The binder covered a surface of the peptidase A2 domain-containing protein from the Parcubacteria group made up of a strand near the start of the chain, adjoining strands and loops, and one face of a helix bearing aromatic side chains. The binder itself was an 87-residue miniprotein with two helices and three strands. All structures and binding outcomes here were computed predictions, and none was measured in an experiment.

Target sequence: MKYQYSAVFDPSKPTAPHRRRPIIEIELFGPLKNVSIFGALVDSGADNILINAEFAKYVGINLDKAKKKESVTGIDGKAMETHFIDVDIKIKEFTDKVKVEVGFVPNLAVHALLGQIGFFDNYRIKFERDHNTFEIIPIKV

Starting binder: MSEFDKIYAEFKKNFSPFKELAKSLNIDAKIYLNFRDGKAGATLVFTKIVSDDPEKNKTVMMIIPTPEEVPAYVKMAIKRVMEEAAQ

The two are predicted to dock like this:
Amino acid sequence: MKYQYSAVFDPSKPTAPHRRRPIIEIELFGPLKNVSIFGALVDSGADNILINAEFAKYVGINLDKAKKKESVTGIDGKAMETHFIDVDIKIKEFTDKVKVEVGFVPNLAVHALLGQIGFFDNYRIKFERDHNTFEIIPIKV
Amino acid sequence: MSEFDKIYAEFKKNFSPFKELAKSLNIDAKIYLNFRDGKAGATLVFTKIVSDDPEKNKTVMMIIPTPEEVPAYVKMAIKRVMEEAAQ
């Protein structure tokens, strides 16, 4: 599936140049409900899949059942307790869910990061920044 | 119904009148629930349709903190996505 980079605009800075980022829509599946998240950043520099922890609460994922908890230091230097749990996600345009380890982070500035473990394990990514496009291909048949 | 569902419904209610305007401009306009500082917010996603080839269309994303700000942010999103499509 081929995508355009999305223009991310900050309305509080109307004269600032917008940034173009490789952003997709994903669905997060929980016991209570599912939620569509637009703003999932494809990030080869991230080690893990990270999602804002409020999405877990919204869909009914119980973070107390996390298989591990790690302290992740944010840009401001403050430690944020991250709960890692296996959950189902789906890329909007694809038919299949994947069960992946997700770290749920309080107050994550982006809505979701799609990192090496879990995302790049399941998908091949081709970045063509000079064409403003990127491509996502399932690795498994 | 959760408090987040009620707030998201308010965003959608304030957004709904602009869907026909966006369609008339060949803009696919969507609004998504998001979260900031433990509070519900919304994300506007506006795509100017310029071709049947989806990779040629232009998309703008904005975060809205409150339902009351929807009309102002919609107007900004329309302006920005039209500018992206003109580049």

Each mutant was built on the template, meaning the best design so far, and compared with it. Replacements were always in the binder and were carried forward only when the mutant became the new template.

The first mutant carried E55L, at a loop glutamate that lay against target T133 and made a backbone hydrogen bond to target Q4. Predicted affinity was about the same. The leucine kept that bond and leaned on target K2 and Y3 instead, apparently trading one contact for others of similar worth.

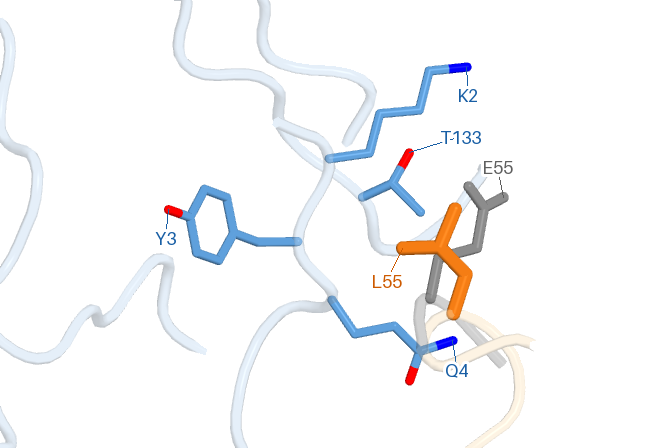
E55L beside target K2, Y3, Q4 and T133, with the old side chain in gray, the new one in orange and target residues in blue. These views use one predicted model apiece and draw its polar contacts as dashes; the text follows the consensus of the predictions, so the two can differ.

F35Y and K58R were made together. Binder F35 sat against E54, F55 and Y58 of the target helix, while binder K58, on the third strand, only grazed target Q4 and N132. Computed binding went down. The arginine formed a hydrogen bond to target Q4, but the tyrosine lost touch with target Y58. Its hydroxyl may have fitted poorly there, although either replacement could have been responsible.

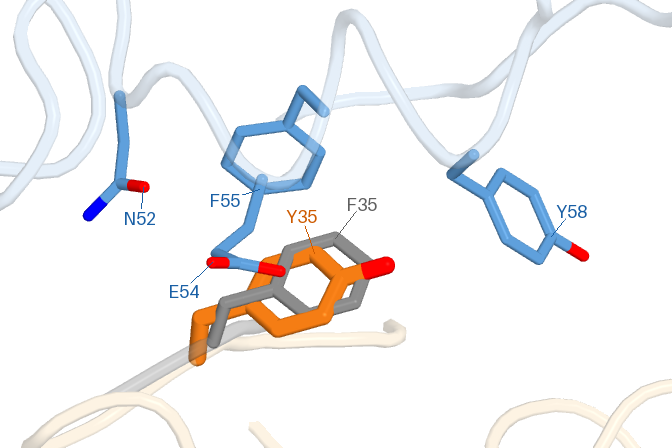
F35Y with target N52, E54, F55 and Y58.

K58A, made alone, shortened that same lysine near target Q4 and N132. Predicted binding was stronger, and this mutant became the template. The alanine hardly reached target Q4, but in the preceding binder loop P54 now met target M1 and E55 met target Y3. Removing a long, charged side chain may have let the loop settle against the target.

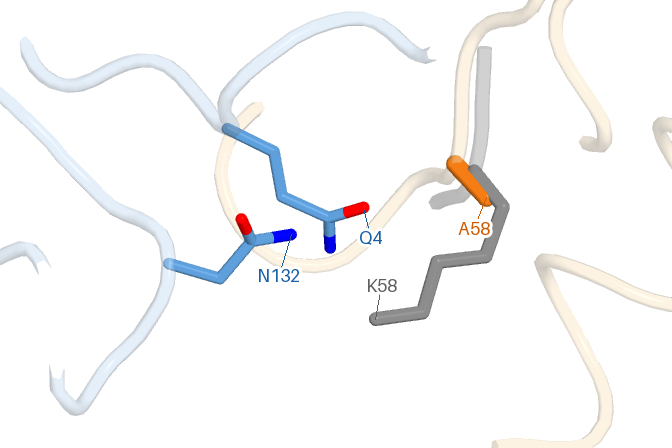
K58A with target Q4 and N132.

L33F enlarged a first-strand leucine that rested on target Y58. The mutant was predicted to bind more weakly. The phenylalanine still touched Y58, while the binder loop around position 55 exchanged its contacts with target M1, K2 and Y3 for target H131. The larger ring may have nudged the binder into a less favorable position.

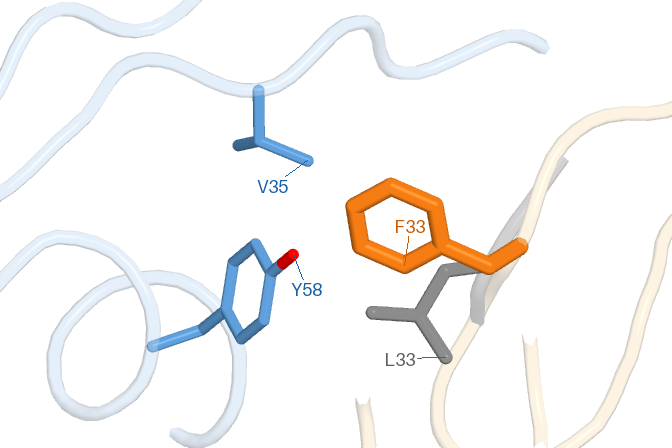
L33F with target V35 and Y58.

F35Y was next paired with K56Y, changing the phenylalanine on the target helix and a loop lysine that brushed target Q4. Predicted affinity was lower. Binder Y56 found no lasting contact, and both Y35 and F4 of the binder lost their packing against target Y58. Since both mutants containing F35Y fell back, suspicion rested on the added hydroxyl, though it was not tested alone.

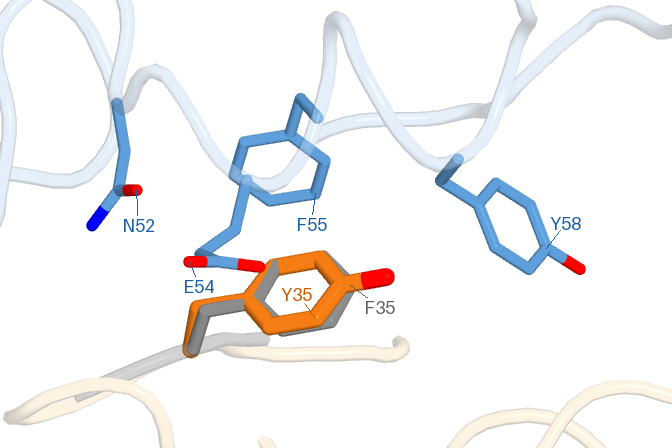
F35Y, from the mutant also carrying K56Y, with target N52, E54, F55 and Y58.

M61Y changed a third-strand methionine whose side chain lay on target F38 and G39 and whose backbone paired with target A7 and F9. Computed binding held level. The tyrosine preserved the pairing and touched target S6, A7, V8, I23 and F38, while the binder loop lost contacts with the target's first residues. There seemed to be room for a ring, but its broader reach brought no net benefit.

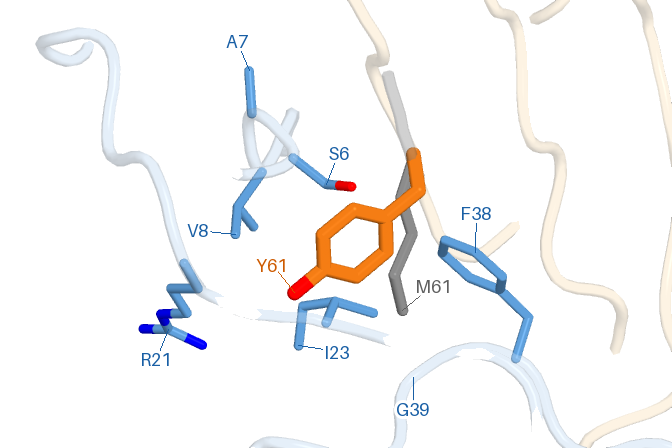
M61Y among target S6, A7, V8, R21, I23, F38 and G39.

M76I replaced a methionine on the second helix that leaned on target P11. It was predicted to be harmless. The isoleucine scarcely reached the proline, which suggested that this contact contributed little.

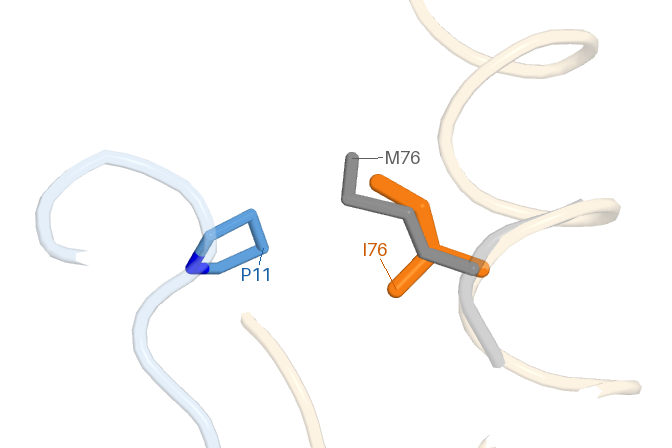
M76I next to target P11.

D5P altered a first-helix aspartate that formed a salt bridge with target K33 and both touched and hydrogen-bonded to target Y58. Predicted binding was weaker. The proline kept none of these interactions. Their loss was the likely cause, and proline, which lacks a backbone amide hydrogen, may also have disturbed the helix.

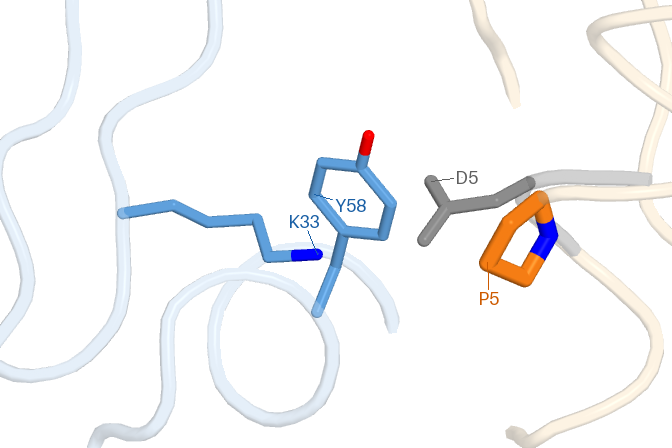
D5P with target K33 and Y58.

Y32I came with Y73Q. Binder Y32, on the first strand, lay across target E25, S36 and F38 and hydrogen-bonded to E25, while binder Y73, on the second helix, rested on target P11. Computed binding went down sharply. The isoleucine retained only target F38, and the glutamine made little contact with P11. Losing the ring and hydroxyl at position 32 seemed the greater cost, but this pair could not separate the two effects.

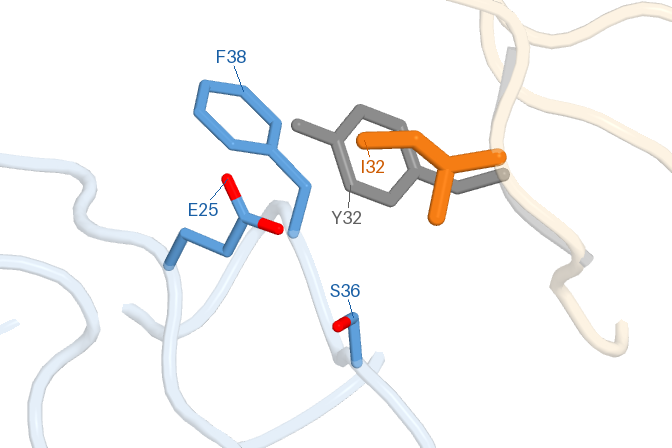
Y32I with target E25, S36 and F38.

F35Q put a polar amide in place of the ring that sat on target E54, F55 and Y58. Predicted affinity was far lower. The binder could no longer be placed reliably on the target, so no new contacts could be read. This single replacement pointed to binder F35 as an anchor, probably because it buried nonpolar surface against the target's aromatic rings.

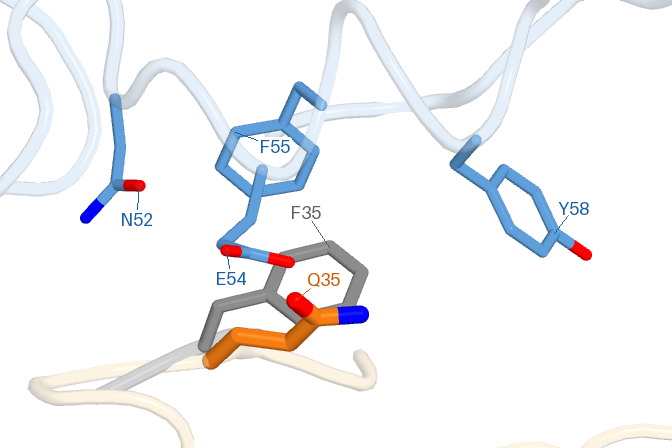
F35Q with target N52, E54, F55 and Y58.

K39E reversed the charge of a second-strand lysine that had no persistent contact with the target. Predicted binding was essentially unchanged. The glutamate found no partner either, and although the binder loop around position 55 rearranged its contacts, the charge at position 39 appeared to matter little.

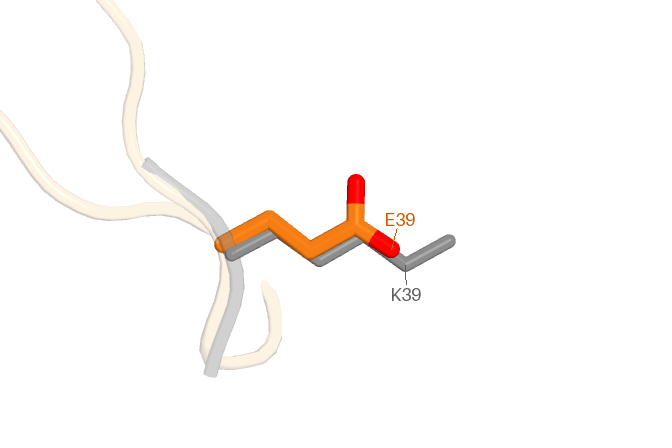
K39E, with no target residue near enough to be drawn.

I63T exchanged a third-strand isoleucine lying against target H111 for a smaller, polar residue. Computed binding stayed about where it was. The threonine only skimmed target P11 and H111, while binder N34 gained a hydrogen bond to that histidine. Either the isoleucine's packing was worth little or the new bond made up for it.

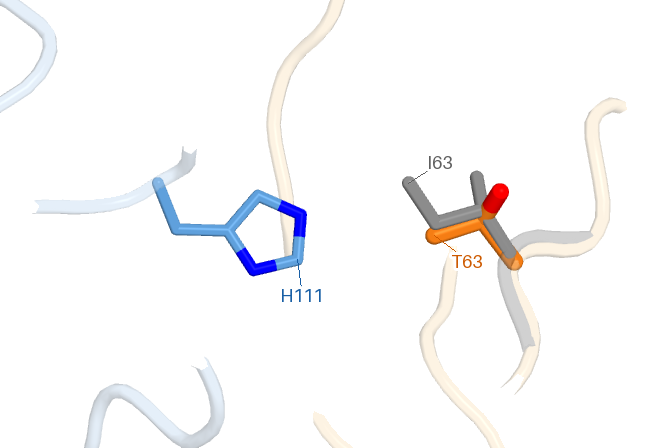
I63T beside target H111.

Y73T removed the aromatic ring that rested on target P11. The replacement was predicted to be harmless, even though threonine was left almost out of reach of the proline. That tolerance strengthened the inference that Y32I had caused most of the loss when paired with Y73Q.

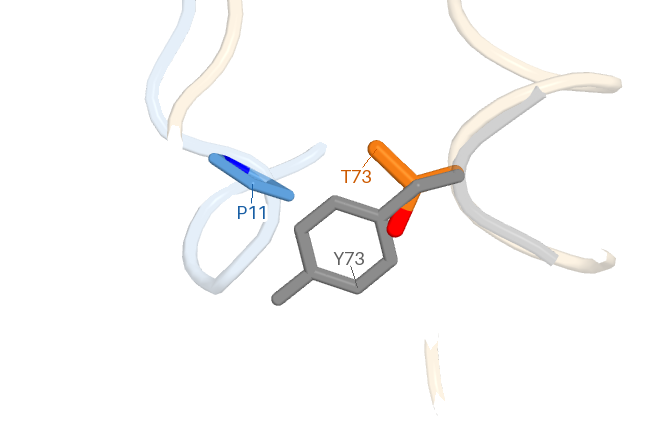
Y73T beside target P11.

F35R and E55S changed the phenylalanine on the target helix and the loop glutamate, which in this template touched target K2, Y3 and T133 and bonded through its backbone to target Q4. The mutant was predicted to bind much more weakly. The serine added a backbone hydrogen bond with target K2, but the arginine left the helix and merely grazed target N107. Binder F4 came away from target Y58, and binder D5 lost its bonds to target K33 and Y58. As with glutamine, a polar side chain at position 35 probably undid this part of the interface.

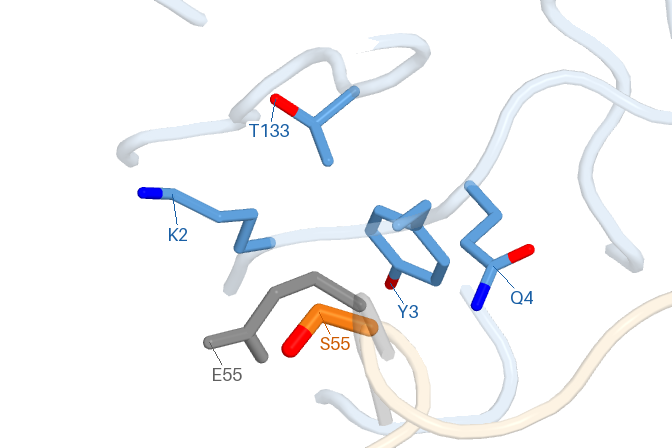
E55S with target K2, Y3, Q4 and T133.

F4Y was combined with P54I. Binder F4, on the first helix, lay against target Y58, and binder P54, in the loop, touched target M1. Predicted affinity was higher, and both replacements joined K58A in the template. The tyrosine kept the contact with Y58 and added a hydrogen bond to target E54. The isoleucine lay along target K2, Y3 and Q4 and made a backbone hydrogen bond to Q4, while binder E55 shifted to a salt bridge with target K2 and a hydrogen bond with target H131. Both the new hydroxyl and a backbone freed from proline's ring could have helped, and neither could be credited alone.

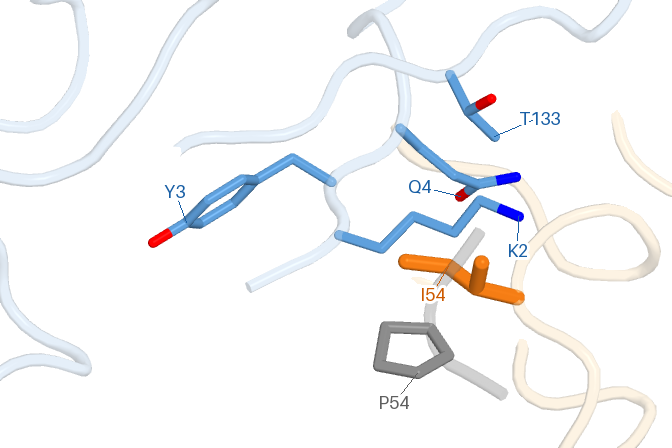
P54I with target K2, Y3, Q4 and T133, the old binder superimposed on the new pose.

N57W and M61A were introduced together. Binder N57, in the loop, made a backbone hydrogen bond to target Q4, and binder M61 lay on target I23, F38 and G39 while pairing with target A7 and F9. The combination was predicted to be harmful. The backbone bonds survived at both positions, but the alanine lost the methionine's packing and the tryptophan added none. Since tyrosine had been tolerated at position 61, lost bulk was a plausible cause, though the tryptophan may have shared the blame.

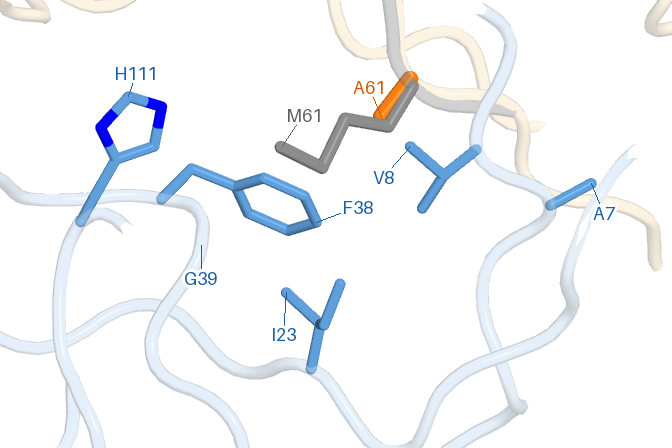
M61A among target A7, V8, I23, F38, G39 and H111.

Y73L and R80L both fell on the second helix, where the tyrosine touched target P11 and the arginine lay on target F9 and hydrogen-bonded to the backbone of target P14. Predicted affinity hardly moved. The leucines maintained the packing on P11 and F9, but the hydrogen bond disappeared, as did the contact between binder M76 and target P11. Modest nonpolar contact seemed sufficient here.

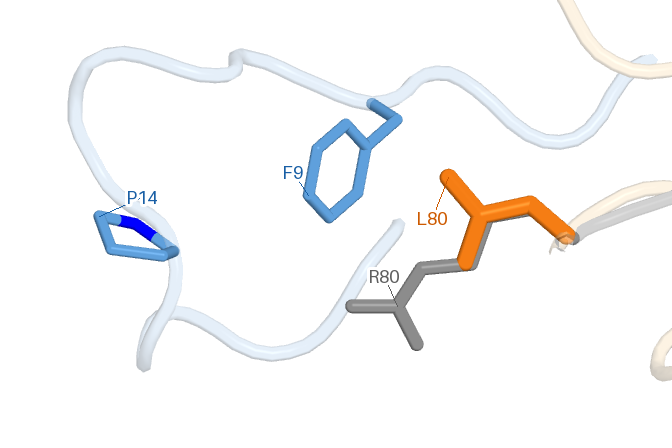
R80L with target F9 and P14.

I63E placed an acid where isoleucine, in this template, only brushed target H111. Computed binding went up, and the mutant became the template. The glutamate hydrogen-bonded to H111, taking over from binder T43, and binder R36 gained a hydrogen bond to the backbone of target A109. Glutamate's length and charge probably made it a better partner for the histidine than isoleucine or the short threonine.

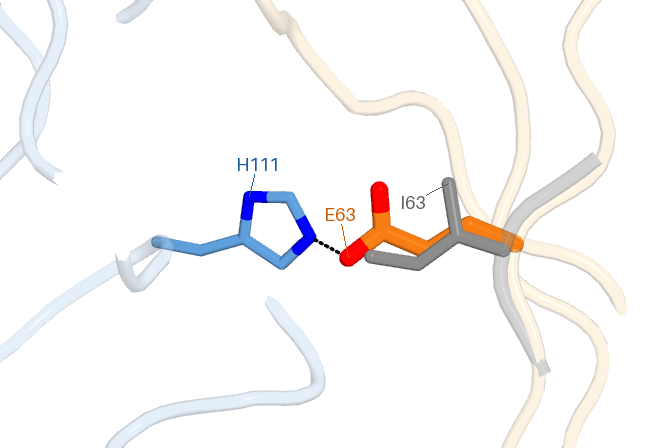
I63E beside target H111.

V45Y enlarged a second-strand valine that sat against target F38. Predicted binding was weaker. The tyrosine still touched F38, and binder M61 gained a contact with target V8, so the contacts did not explain the loss. Crowding by the larger side chain was one possibility.

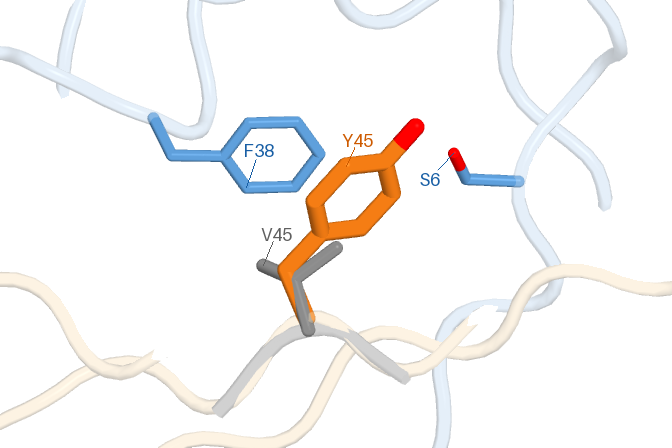
V45Y with target S6 and F38.

The best design overall was the template carrying F4Y, P54I, K58A and I63E. It was predicted to bind far more tightly than the starting binder, and its interface was modelled with confidence.

Final binder: MSEYDKIYAEFKKNFSPFKELAKSLNIDAKIYLNFRDGKAGATLVFTKIVSDDIEKNATVMMEIPTPEEVPAYVKMAIKRVMEEAAQ

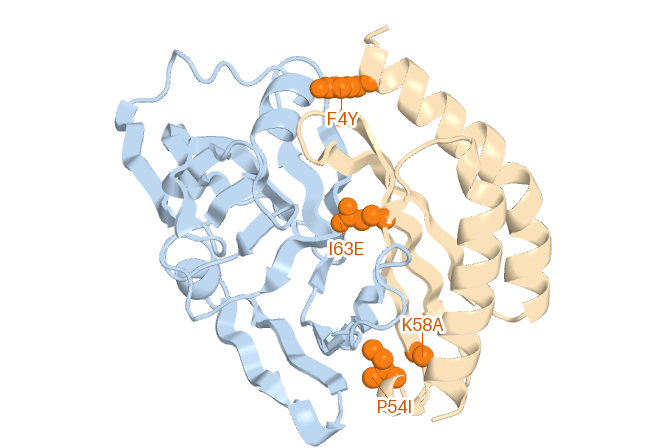
The whole final complex, with the target in pale blue, the binder in pale orange and the side chains that differ from the start as orange spheres.

Against the target helix, the predictions favored phenylalanine at binder position 35, supported by leucine at 33 and by an aspartate at 5 that reached target K33 and Y58. Over the target strands, they favored a tyrosine at binder position 32 bonded to target E25, a compact valine at 45, and a large side chain such as methionine or tyrosine at 61, where the backbone paired with target A7 and F9. Glutamate was preferred at binder position 63, facing target H111, and alanine at 58. Tyrosine at 4 and isoleucine at 54 were favored as a pair, while binder positions 39, 55, 73, 76 and 80 tolerated change.

The predictions argued against polar or charged side chains at binder position 35, probably including tyrosine, against proline at 5, and against bulky rings at 33 or 45. Shrinking the side chains at 32 or 61 also appeared costly, although that evidence came only from mutants with two replacements.